# Single and paired edits to a minibinder against 2-phospho-L-lactate guanylyltransferase

The target was 2-phospho-L-lactate guanylyltransferase from Cohaesibacter.

Target sequence: MSERTLVLIPMKAPTQAKSRLKTVLSDRERSALALALFKGVVAQVMGAVQSIKKAGNPHKVIDIAVVSSSKTIEDIAADLGIIYLAEEAGAGLVAAVEEAAAKASWRGYKRLCILPGDLADPSASDIMRLLSYPVDEGTIALCPSQDLGTNALVVTLPSPMPFAFGPESFTRHFSLAADRGLMPVILPLKSLRRDIDTLADLDYLDDNRTIGIMNREEA

Starting binder sequence: MRDEDSSDDLKELKEWFKNFMSKHKKAEEKGLYFEIEYDKEYKDYEISLKRDDEILARVKFLDDEEDDEFAKLAKRIAIAFMSDRFLKLLKKLD

Predicted structure:
């Protein structure tokens, strides 16, 4: 009788990642940054899952998956012990998420949480709040990004609405839910608000996590 | 004492909708109204648009205890969407 939730992290091939940083970072540096951010998100999700277990619902099952077309990401997923879901190269974010959601539903997951792999400084505490929030068939939960995209979306499976990720997607997801008679829940969780895309965003990474390690050639 | 802060915010939200509804007096004749509730367990607000007790639309947003201008923007977005849906429904019923 366990309620099964899948946390889904879409991830581009690292060689195609962070194209807006080409003027300041080499191809190698951009790939390393993308991988470091992805691993950081997974680590915080794992921390949140562990905290949920300790809070006393041992029957709640939360699995983590990455959807990607990258062999590098597949190998990292195996090393981290998370699920790898293959997508066709060049499919685009919405198509990848829709296919992964359908696979998750077929595999018996009742809930899907979609998180980007490039959050700047996610906290396990905010992810715990997100994953613990009650979402049923009449509800969706949304975390807006700083620029009113969508940096988390929680739905039941099969999904009650299509996905519409992209620029300013917060209002599109909100409107889709409202027009279908669903109750949107807005969770403006601070640590999920920023992702890394532009040069200005790199200033947000002033902790020990990624950019300094990447620039010093950690072998 | 922190409950007093939540009560003030709930009162302000209810007052906003009371003032908004006073400018659309025919809505009461058509049975349209808003309900606003606070849920202490999940610390969120719910805005419901109803007609003769039928729920037509709902939204929730999380109560942020800290000064967070972005969370206040999310609240304003929720208010804007609900008032817009009300106006569209009122026009349709005319």
């Amino acid at each position: 009788m366990s309620e099964r939730t899948l946390v889904l992290i879409p991830m581009k091939a690292p060689t195609q990642a962070k194209s807006r940083l080409k003027t300041v970072l080499s191809d190698r540096e951009r790939s390393a940054l993308a991988l470091a951010l992805f691993k950081g998100v997974v680590a915080q999700v794992m921390g949140a899952v562990q905290s949920i277990k300790k809070a006393g619902n041992p029957h709640k099952v939360i699995d983590i998956a990455v959807v990607s077309s990258s062999k590098t990401i597949e190998d990292i997923a195996a090393d981290l012990g998370i699920i790898y879901l293959a997508e066709e190269a060049g499919a685009g974010l919405v198509a990848a998420v829709e296919e992964a959601a359908a696979k998750a539903s077929w595999r018996g997951y009742k809930r899907l949480c979609i998180l980007p792999g490039d959050l700047a400084d996610p906290s396990a505490s905010d992810i715990m709040r997100l994953l613990s929030y009650p979402v049923d068939e009449g509800t969706i939960a949304l975390c807006p990004s700083q620029d009113l995209g969508t940096n988390a979306l929680v739905v039941t499976l099969p999904s009650p609405m299509p996905f519409a990720f992209g620029p300013e997607s917060f209002t599109r997801h909100f409107s889709l839910a409202a027009d279908r008679g669903l109750m949107p829940v807005i969770l403006p969780l601070k640590s999920l608000r920023r992702d890394i895309d532009t040069l200005a965003d790199l200033d947000y990474l002033d902790d020990n996590r990624t950019i300094g390690i990447m620039n010093r050639e950690e072998a | 004492m922190r409950d007093e802060d939540s009560s003030d915010d709930l009162k302000e939200l209810k007052e906003w909708f009371k003032n908004f509804m006073s400018k659309h007096k025919k809505a009461e004749e058509k049975g349209l109204y808003f309900e606003i509730e606070y849920d202490k367990e999940y610390k969120d607000y719910e805005i419901s648009l109803k007609r003769d007790d039928e729920i037509l639309a709902r939204v929730k947003f999380l109560d942020d205890e800290e000064d967070d201008e972005f969370a206040k923007l999310a609240k304003r977005i929720a208010i804007a969407f609900m008032s817009d849906r009300f106006l569209k429904l009122l026009k349709k019923l005319d």

The structures and the binding changes reported here are a computational model's predictions, not observations.

## 1. Y42->W and L62->F

Two binder positions were edited together in the starting design, the first baseline. Y42, in a loop, packed on the target's Y133 and P134. L62, on strand 3, packed on the target's L187 and P188 and paired backbone to backbone with I186. For this pair of edits, the prediction was looser binding than the baseline, which was kept. W42 added contact with S132, and F62 added R129 and Y133, so lost contacts do not explain the result. Crowding from two larger side chains is one possible reason.

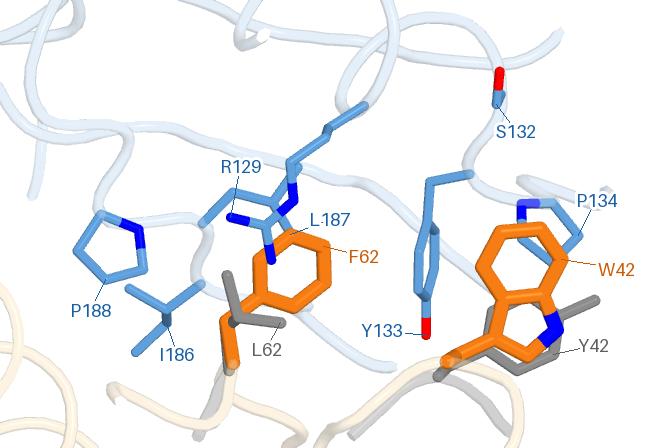
Close-up of Y42->W and L62->F, with the old side chains in gray, the new ones in orange and the target's residues, including Y133, P134, L187 and P188, in blue. In every panel, a dashed line is a polar contact in that particular model; the text follows the consensus of the predictions, so the two can differ.

## 2. R58->M and F70->W

R58, on strand 3 of the binder, packed on the target's M183. F70, on helix 3, packed on the target's P144, Q146 and R193. Following R58->M with F70->W, the complex was predicted to be far less stable, and the baseline stayed as it was. M58 still touched M183, while W70 kept the old contacts and added S145 and P188. The wider reach brought no predicted benefit, perhaps because the bulky tryptophan fitted poorly, though the loss of arginine's charge at position 58 cannot be separated from it.

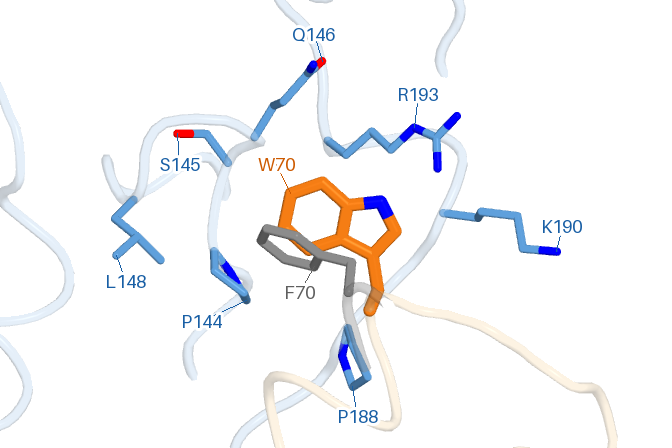
Close-up of F70->W beside the target's P144, Q146, P188 and R193.

## 3. F70->M

This step edited position 70 alone, again replacing the phenylalanine that packed on the target's P144, Q146 and R193. The edit was expected to strengthen the complex with the target, and M70 was carried forward into the baseline. M70 touched the same three residues. Elsewhere, the binder's F61 now packed on I186, its L73 packed on L148, and its D64 formed a salt bridge with R129. A plausible reason is that methionine, slimmer and more flexible than phenylalanine, kept the greasy contact while letting neighboring residues settle closer.

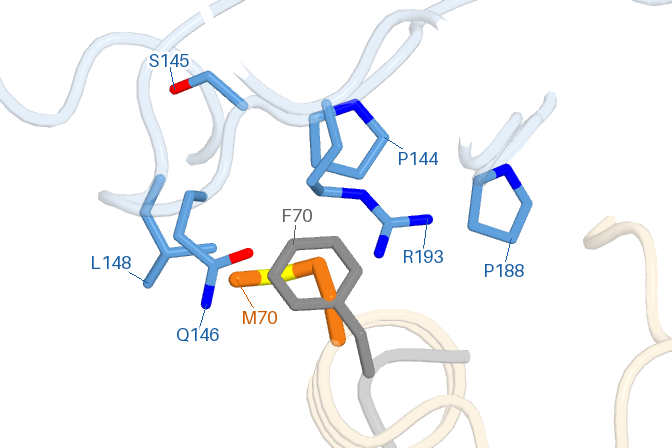
Close-up of F70->M beside the target's P144, Q146 and R193.

## 4. I77->V

I77, on helix 3 of the binder, packed on the target's F170 and F174. Against the target, the I77->V form was predicted to perform about on a par with the baseline, which was retained. V77 held both phenylalanine contacts. M70 gained contact with L148, while the F61 contact with I186 and the D64 salt bridge with R129 disappeared. Valine is only slightly smaller than isoleucine and just as greasy, which probably explains the small effect.

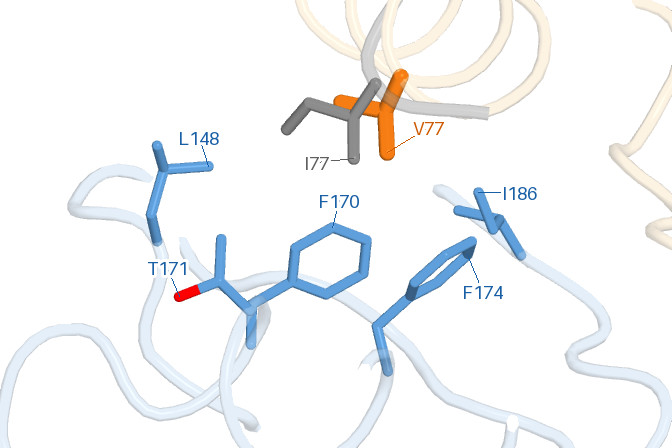
Close-up of I77->V beside the target's F170 and F174.

## 5. F61->K

F61, on strand 3 of the binder, packed on the target's I186. With F61->K, the binder was predicted to hold the target far more loosely, so the edit was dropped. K61 still lay against I186, but the binder's A74 lost its own contact with that residue. The likely reason is polarity: a charged lysine is a poor partner for a greasy isoleucine, even when the two touch.

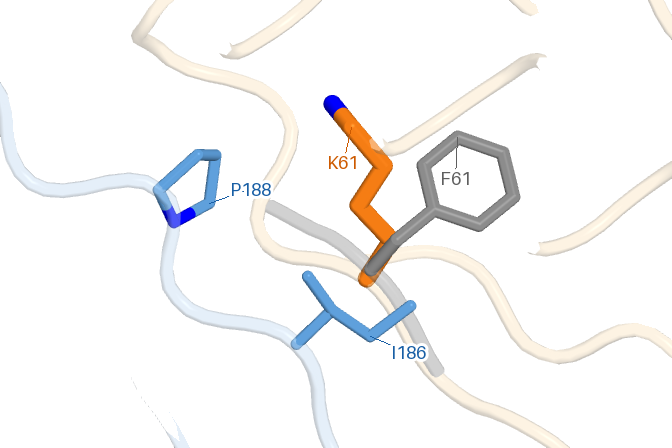
Close-up of F61->K beside the target's I186 and P188.

## 6. L62->V

L62 came up again, this time alone. In the baseline it packed on the target's L187 and P188 and shared a backbone pairing with I186. Following L62->V, the predicted complex was about equally stable, and L62 remained in the baseline. V62 kept the backbone pairing and the L187 contact but no longer reached P188. Elsewhere, M70 gained L148, while D44 stopped packing on Y133 and R85 lost its salt bridge with D179. The shorter side chain was probably tolerated because the backbone pairing survived.

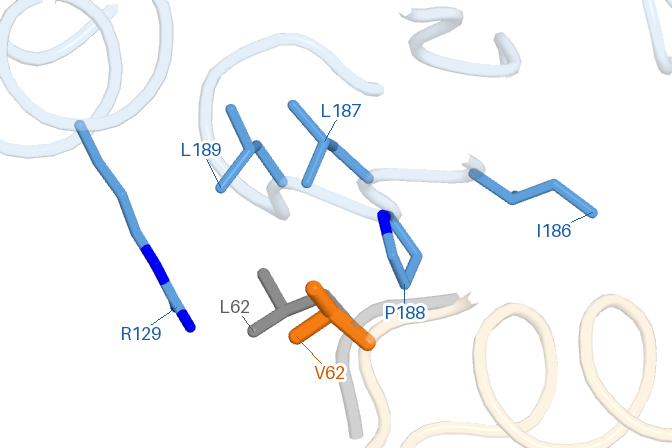
Close-up of L62->V beside the target's I186, L187 and P188.

## 7. R58->K

Here R58, which packed on the target's M183, was exchanged for another positively charged residue. The edit was expected to weaken the complex with the target, and the baseline was unchanged. K58 still packed on M183, and M70 picked up L148, but A74 lost I186 and R85 lost its salt bridge with D179. Since charge was preserved, arginine's larger, flatter end group may simply cover M183 better than lysine's does.

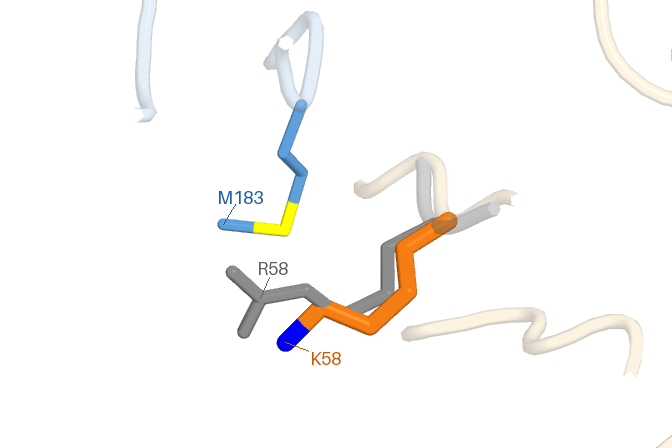
Close-up of R58->K beside the target's M183.

## 8. A78->L and R85->E

Both edits fell on helix 3 of the binder. A78 made only marginal contact with the target's F174 and I186, and R85 formed a salt bridge with D179. Against the target, the double-edited form was predicted to perform far worse than the baseline, and neither edit was kept. L78 packed on I186, whereas E85 had no lasting contact. F61 gained P188, and E66 gained a salt bridge with K190. The charge reversal at position 85 is a likely contributor, since glutamate and D179 are both negative, but the share owed to L78 is unknown.

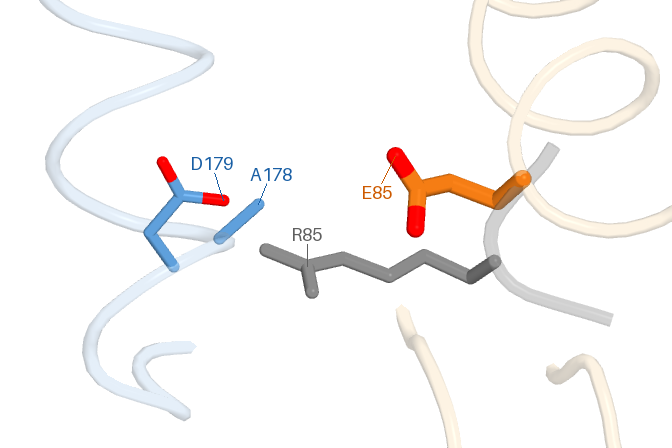
Close-up of R85->E beside the target's A178 and D179.

## 9. D44->R and F61->M

D44, on strand 2 of the binder, hydrogen-bonded to the target's Y133 and packed on it. F61 packed on I186. For the two edits together, the model predicted far looser binding, and the baseline stood. It could not place R44 or M61 reliably, so the contacts offer no firm explanation and the two effects cannot be told apart.

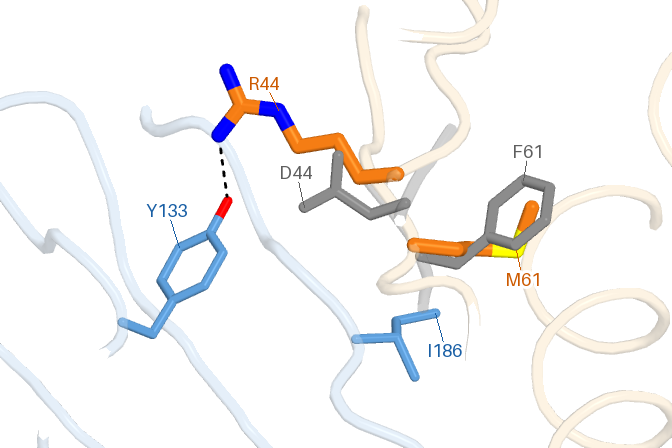
Close-up of D44->R and F61->M beside the target's Y133 and I186.

## 10. D44->F and E65->Y

D44 again started with its hydrogen bond to the target's Y133 and its packing there. E65, in a binder loop, lay at the edge of contact with K190. Following D44->F with E65->Y, the complex was predicted to be less stable, and both edits were set aside. F44 packed on Y133, V185 and L187, and Y65 packed on P188 and L189. In exchange, Y42 lost Y133 and P134, and A74 lost I186. The large ring at position 44 may have displaced Y42 from its place on the target.

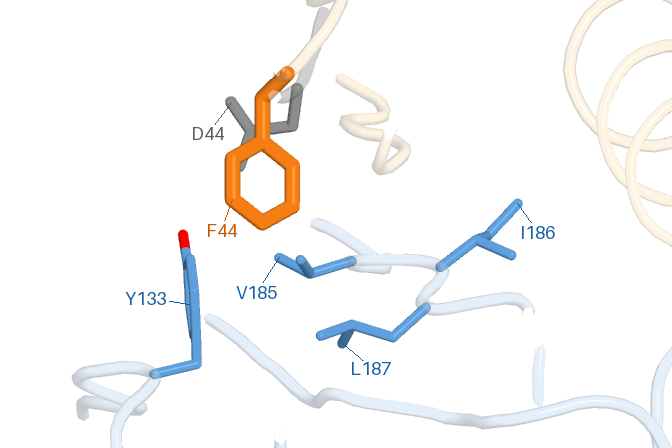
Close-up of D44->F beside the target's Y133, V185 and L187.

## 11. D44->L and L73->I

D44 had the same contacts with the target's Y133 as before. L73, on helix 3 of the binder, packed on L148. Together, D44->L and L73->I were expected to strengthen the complex, and both were carried forward. L44 packed on Y133 without the hydrogen bond, but the binder's K60 now hydrogen-bonded to that tyrosine. I73 only grazed L148, and A74 lost I186. A greasy leucine of moderate size probably suits the tyrosine ring, although the contribution of I73 was not isolated.

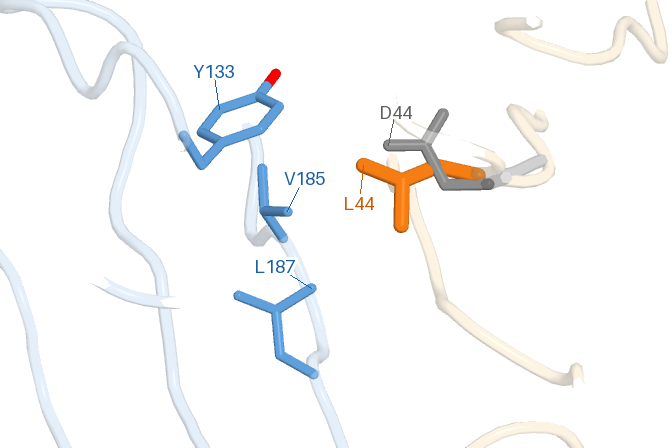
Close-up of D44->L beside the target's Y133, V185 and L187.

## 12. L44->F and I77->Q

In the new baseline, L44 packed on the target's Y133, and I77 packed on L148, F170 and T171. Against the target, the form with both edits was predicted to perform worse than the baseline, which was retained. F44 reached Y133, V185 and L187, but Y42 again lost Y133 and P134. Q77 kept F170 and hydrogen-bonded to T171, while E65 gained a salt bridge with K190. Polar glutamine is probably less at home beside F170 than isoleucine, though F44 may also have contributed.

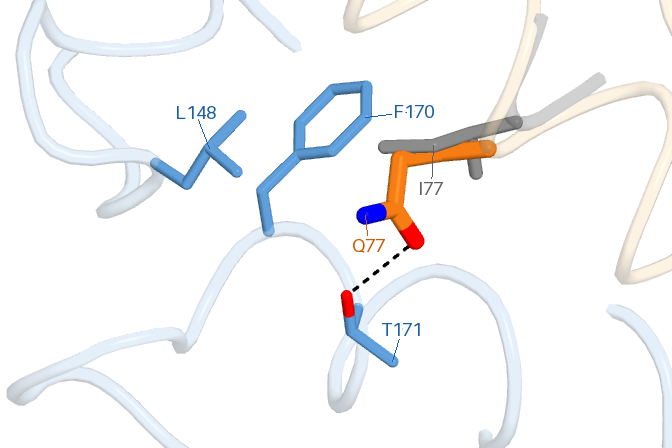
Close-up of I77->Q beside the target's L148, F170 and T171.

## 13. D68->S

D68, in a loop of the binder, formed a salt bridge with the target's R193. With D68->S alone, the binder was predicted to bind the target more loosely, and D68 stayed. S68 made no lasting contact. The inferred reason is direct: serine carries no charge to pair with the arginine.

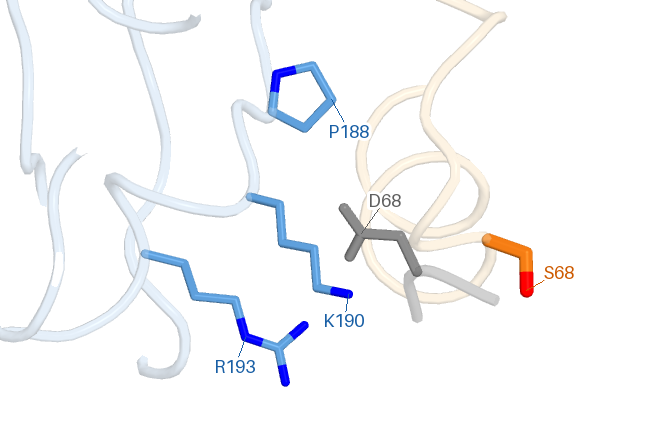
Close-up of D68->S beside the target's P188, K190 and R193.

## 14. V59->T

V59, on strand 3 of the binder, packed on the target's F174, P184 and I186. Following V59->T, the complex was predicted to be about equally stable, and the baseline kept its valine. T59 held F174, and its side chain hydrogen-bonded to the backbone of P184. E65 also gained a salt bridge with K190. Threonine is close to valine in size, and its new hydrogen bond may have offset the lost packing.

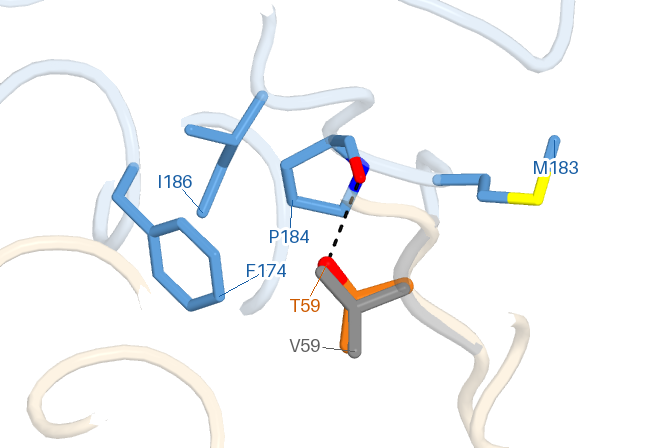
Close-up of V59->T beside the target's F174, P184 and I186.

## 15. A27->G

A27, on helix 2 of the binder, had no lasting contact with the target. The edit was expected to leave the complex about as it was, and it was not carried forward. G27 made no contact either, and the one listed gain was a salt bridge between E65 and K190. Distance from the interface is the simplest explanation.

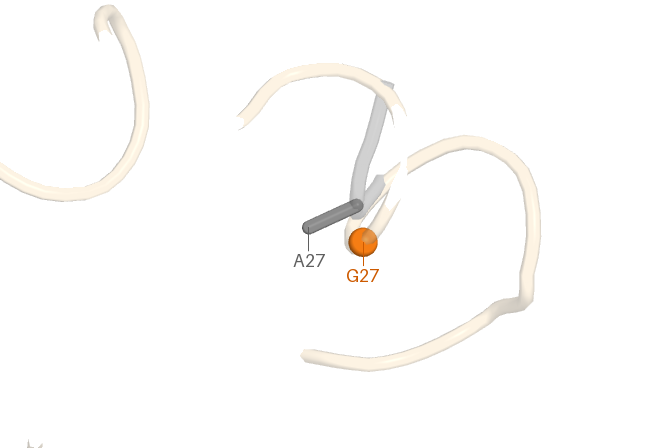
Close-up of A27->G, with no target residue close enough to be drawn.

## 16. D68->Q and F81->M

D68 held its salt bridge with the target's R193, and F81, on helix 3 of the binder, packed on F174 and A178. Against the target, the double-edited form was predicted to perform far worse than the baseline, and both edits were rejected. Q68 made no lasting contact. M81 touched F170, T171 and F174 but not A178. M70 moved from P144 toward P188 and K190, A74 gained P188, K60 lost its hydrogen bond to Y133, and F61 lost I186. Neutral glutamine cannot replace the salt bridge, but the part played by M81 remains unresolved.

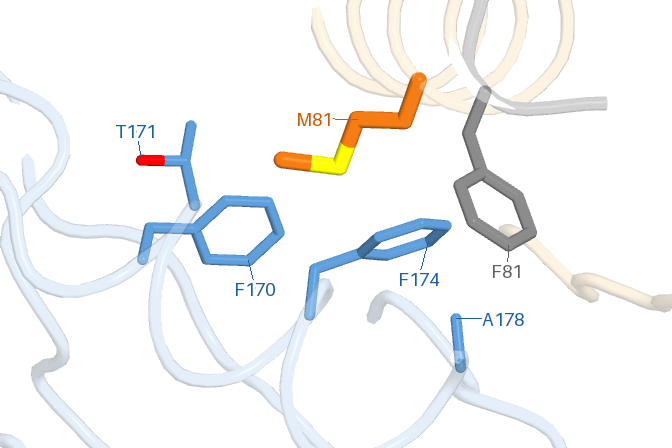
Close-up of F81->M beside the target's F170, T171, F174 and A178.

## 17. L44->F and K72->L

L44 packed on the target's Y133, while K72, on helix 3 of the binder, had no lasting target contact. The pair of edits was predicted to loosen binding, and the baseline was left unchanged. F44 packed on Y133, V185 and L187, Y42 lost Y133 and P134, and E65 gained a salt bridge with K190. L72 touched nothing on the target. The loss of Y42's contacts is the likeliest reason, though an indirect effect of L72 is possible.

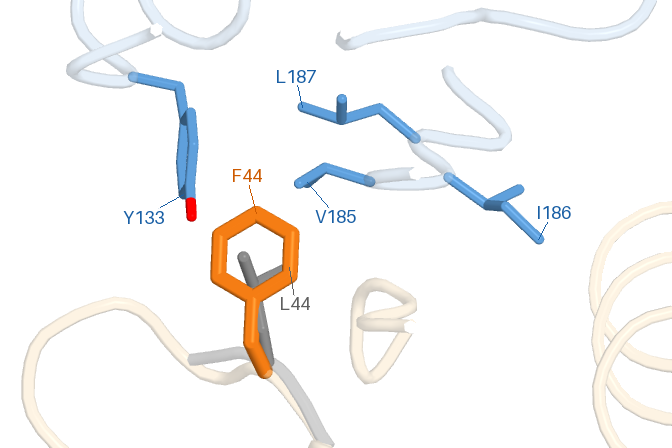
Close-up of L44->F beside the target's Y133, V185 and L187.

## Final design

The best design was the baseline set at step 11, which differs from the start by D44->L, F70->M and L73->I. It was predicted to bind far better than the starting design.

Final binder sequence: MRDEDSSDDLKELKEWFKNFMSKHKKAEEKGLYFEIEYDKEYKLYEISLKRDDEILARVKFLDDEEDDEMAKIAKRIAIAFMSDRFLKLLKKLD

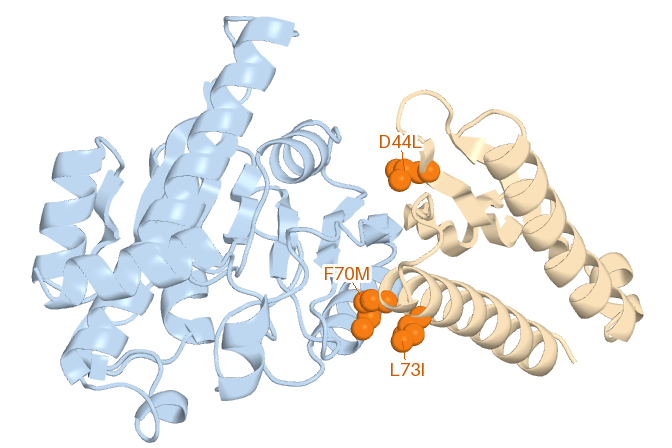
The whole final complex, with the target in pale blue, the binder in pale orange and the side chains that differ from the start as orange spheres.

## What this target wants from a binder

The predictions favor a greasy strand 3 and helix 3, with charges placed at the rim. On strand 3, position 61 should stay phenylalanine against the target's I186: lysine did badly alone, and methionine failed only alongside another edit. Positions 59 and 62 are more forgiving, accepting threonine and valine respectively. Position 58 favors arginine over M183, since even lysine was predicted to be worse.

At position 44, a mid-sized greasy residue facing Y133 is favored. Phenylalanine fared worse in all three pairings, each time with Y42 losing its contacts, but it was never tried alone. On helix 3, position 70 favors methionine against P144, Q146 and R193. Position 77 should remain greasy near F170, with valine as good as isoleucine, while the case against glutamine is clouded by its partner edit.

An acid at position 68 is favored for pairing with R193, and a positive residue at position 85 seems wise near A178 and D179, though its reversal was tested only in a pair. The things to avoid are charge against I186, loss of the acid facing R193, and extra bulk added merely to touch more of the target.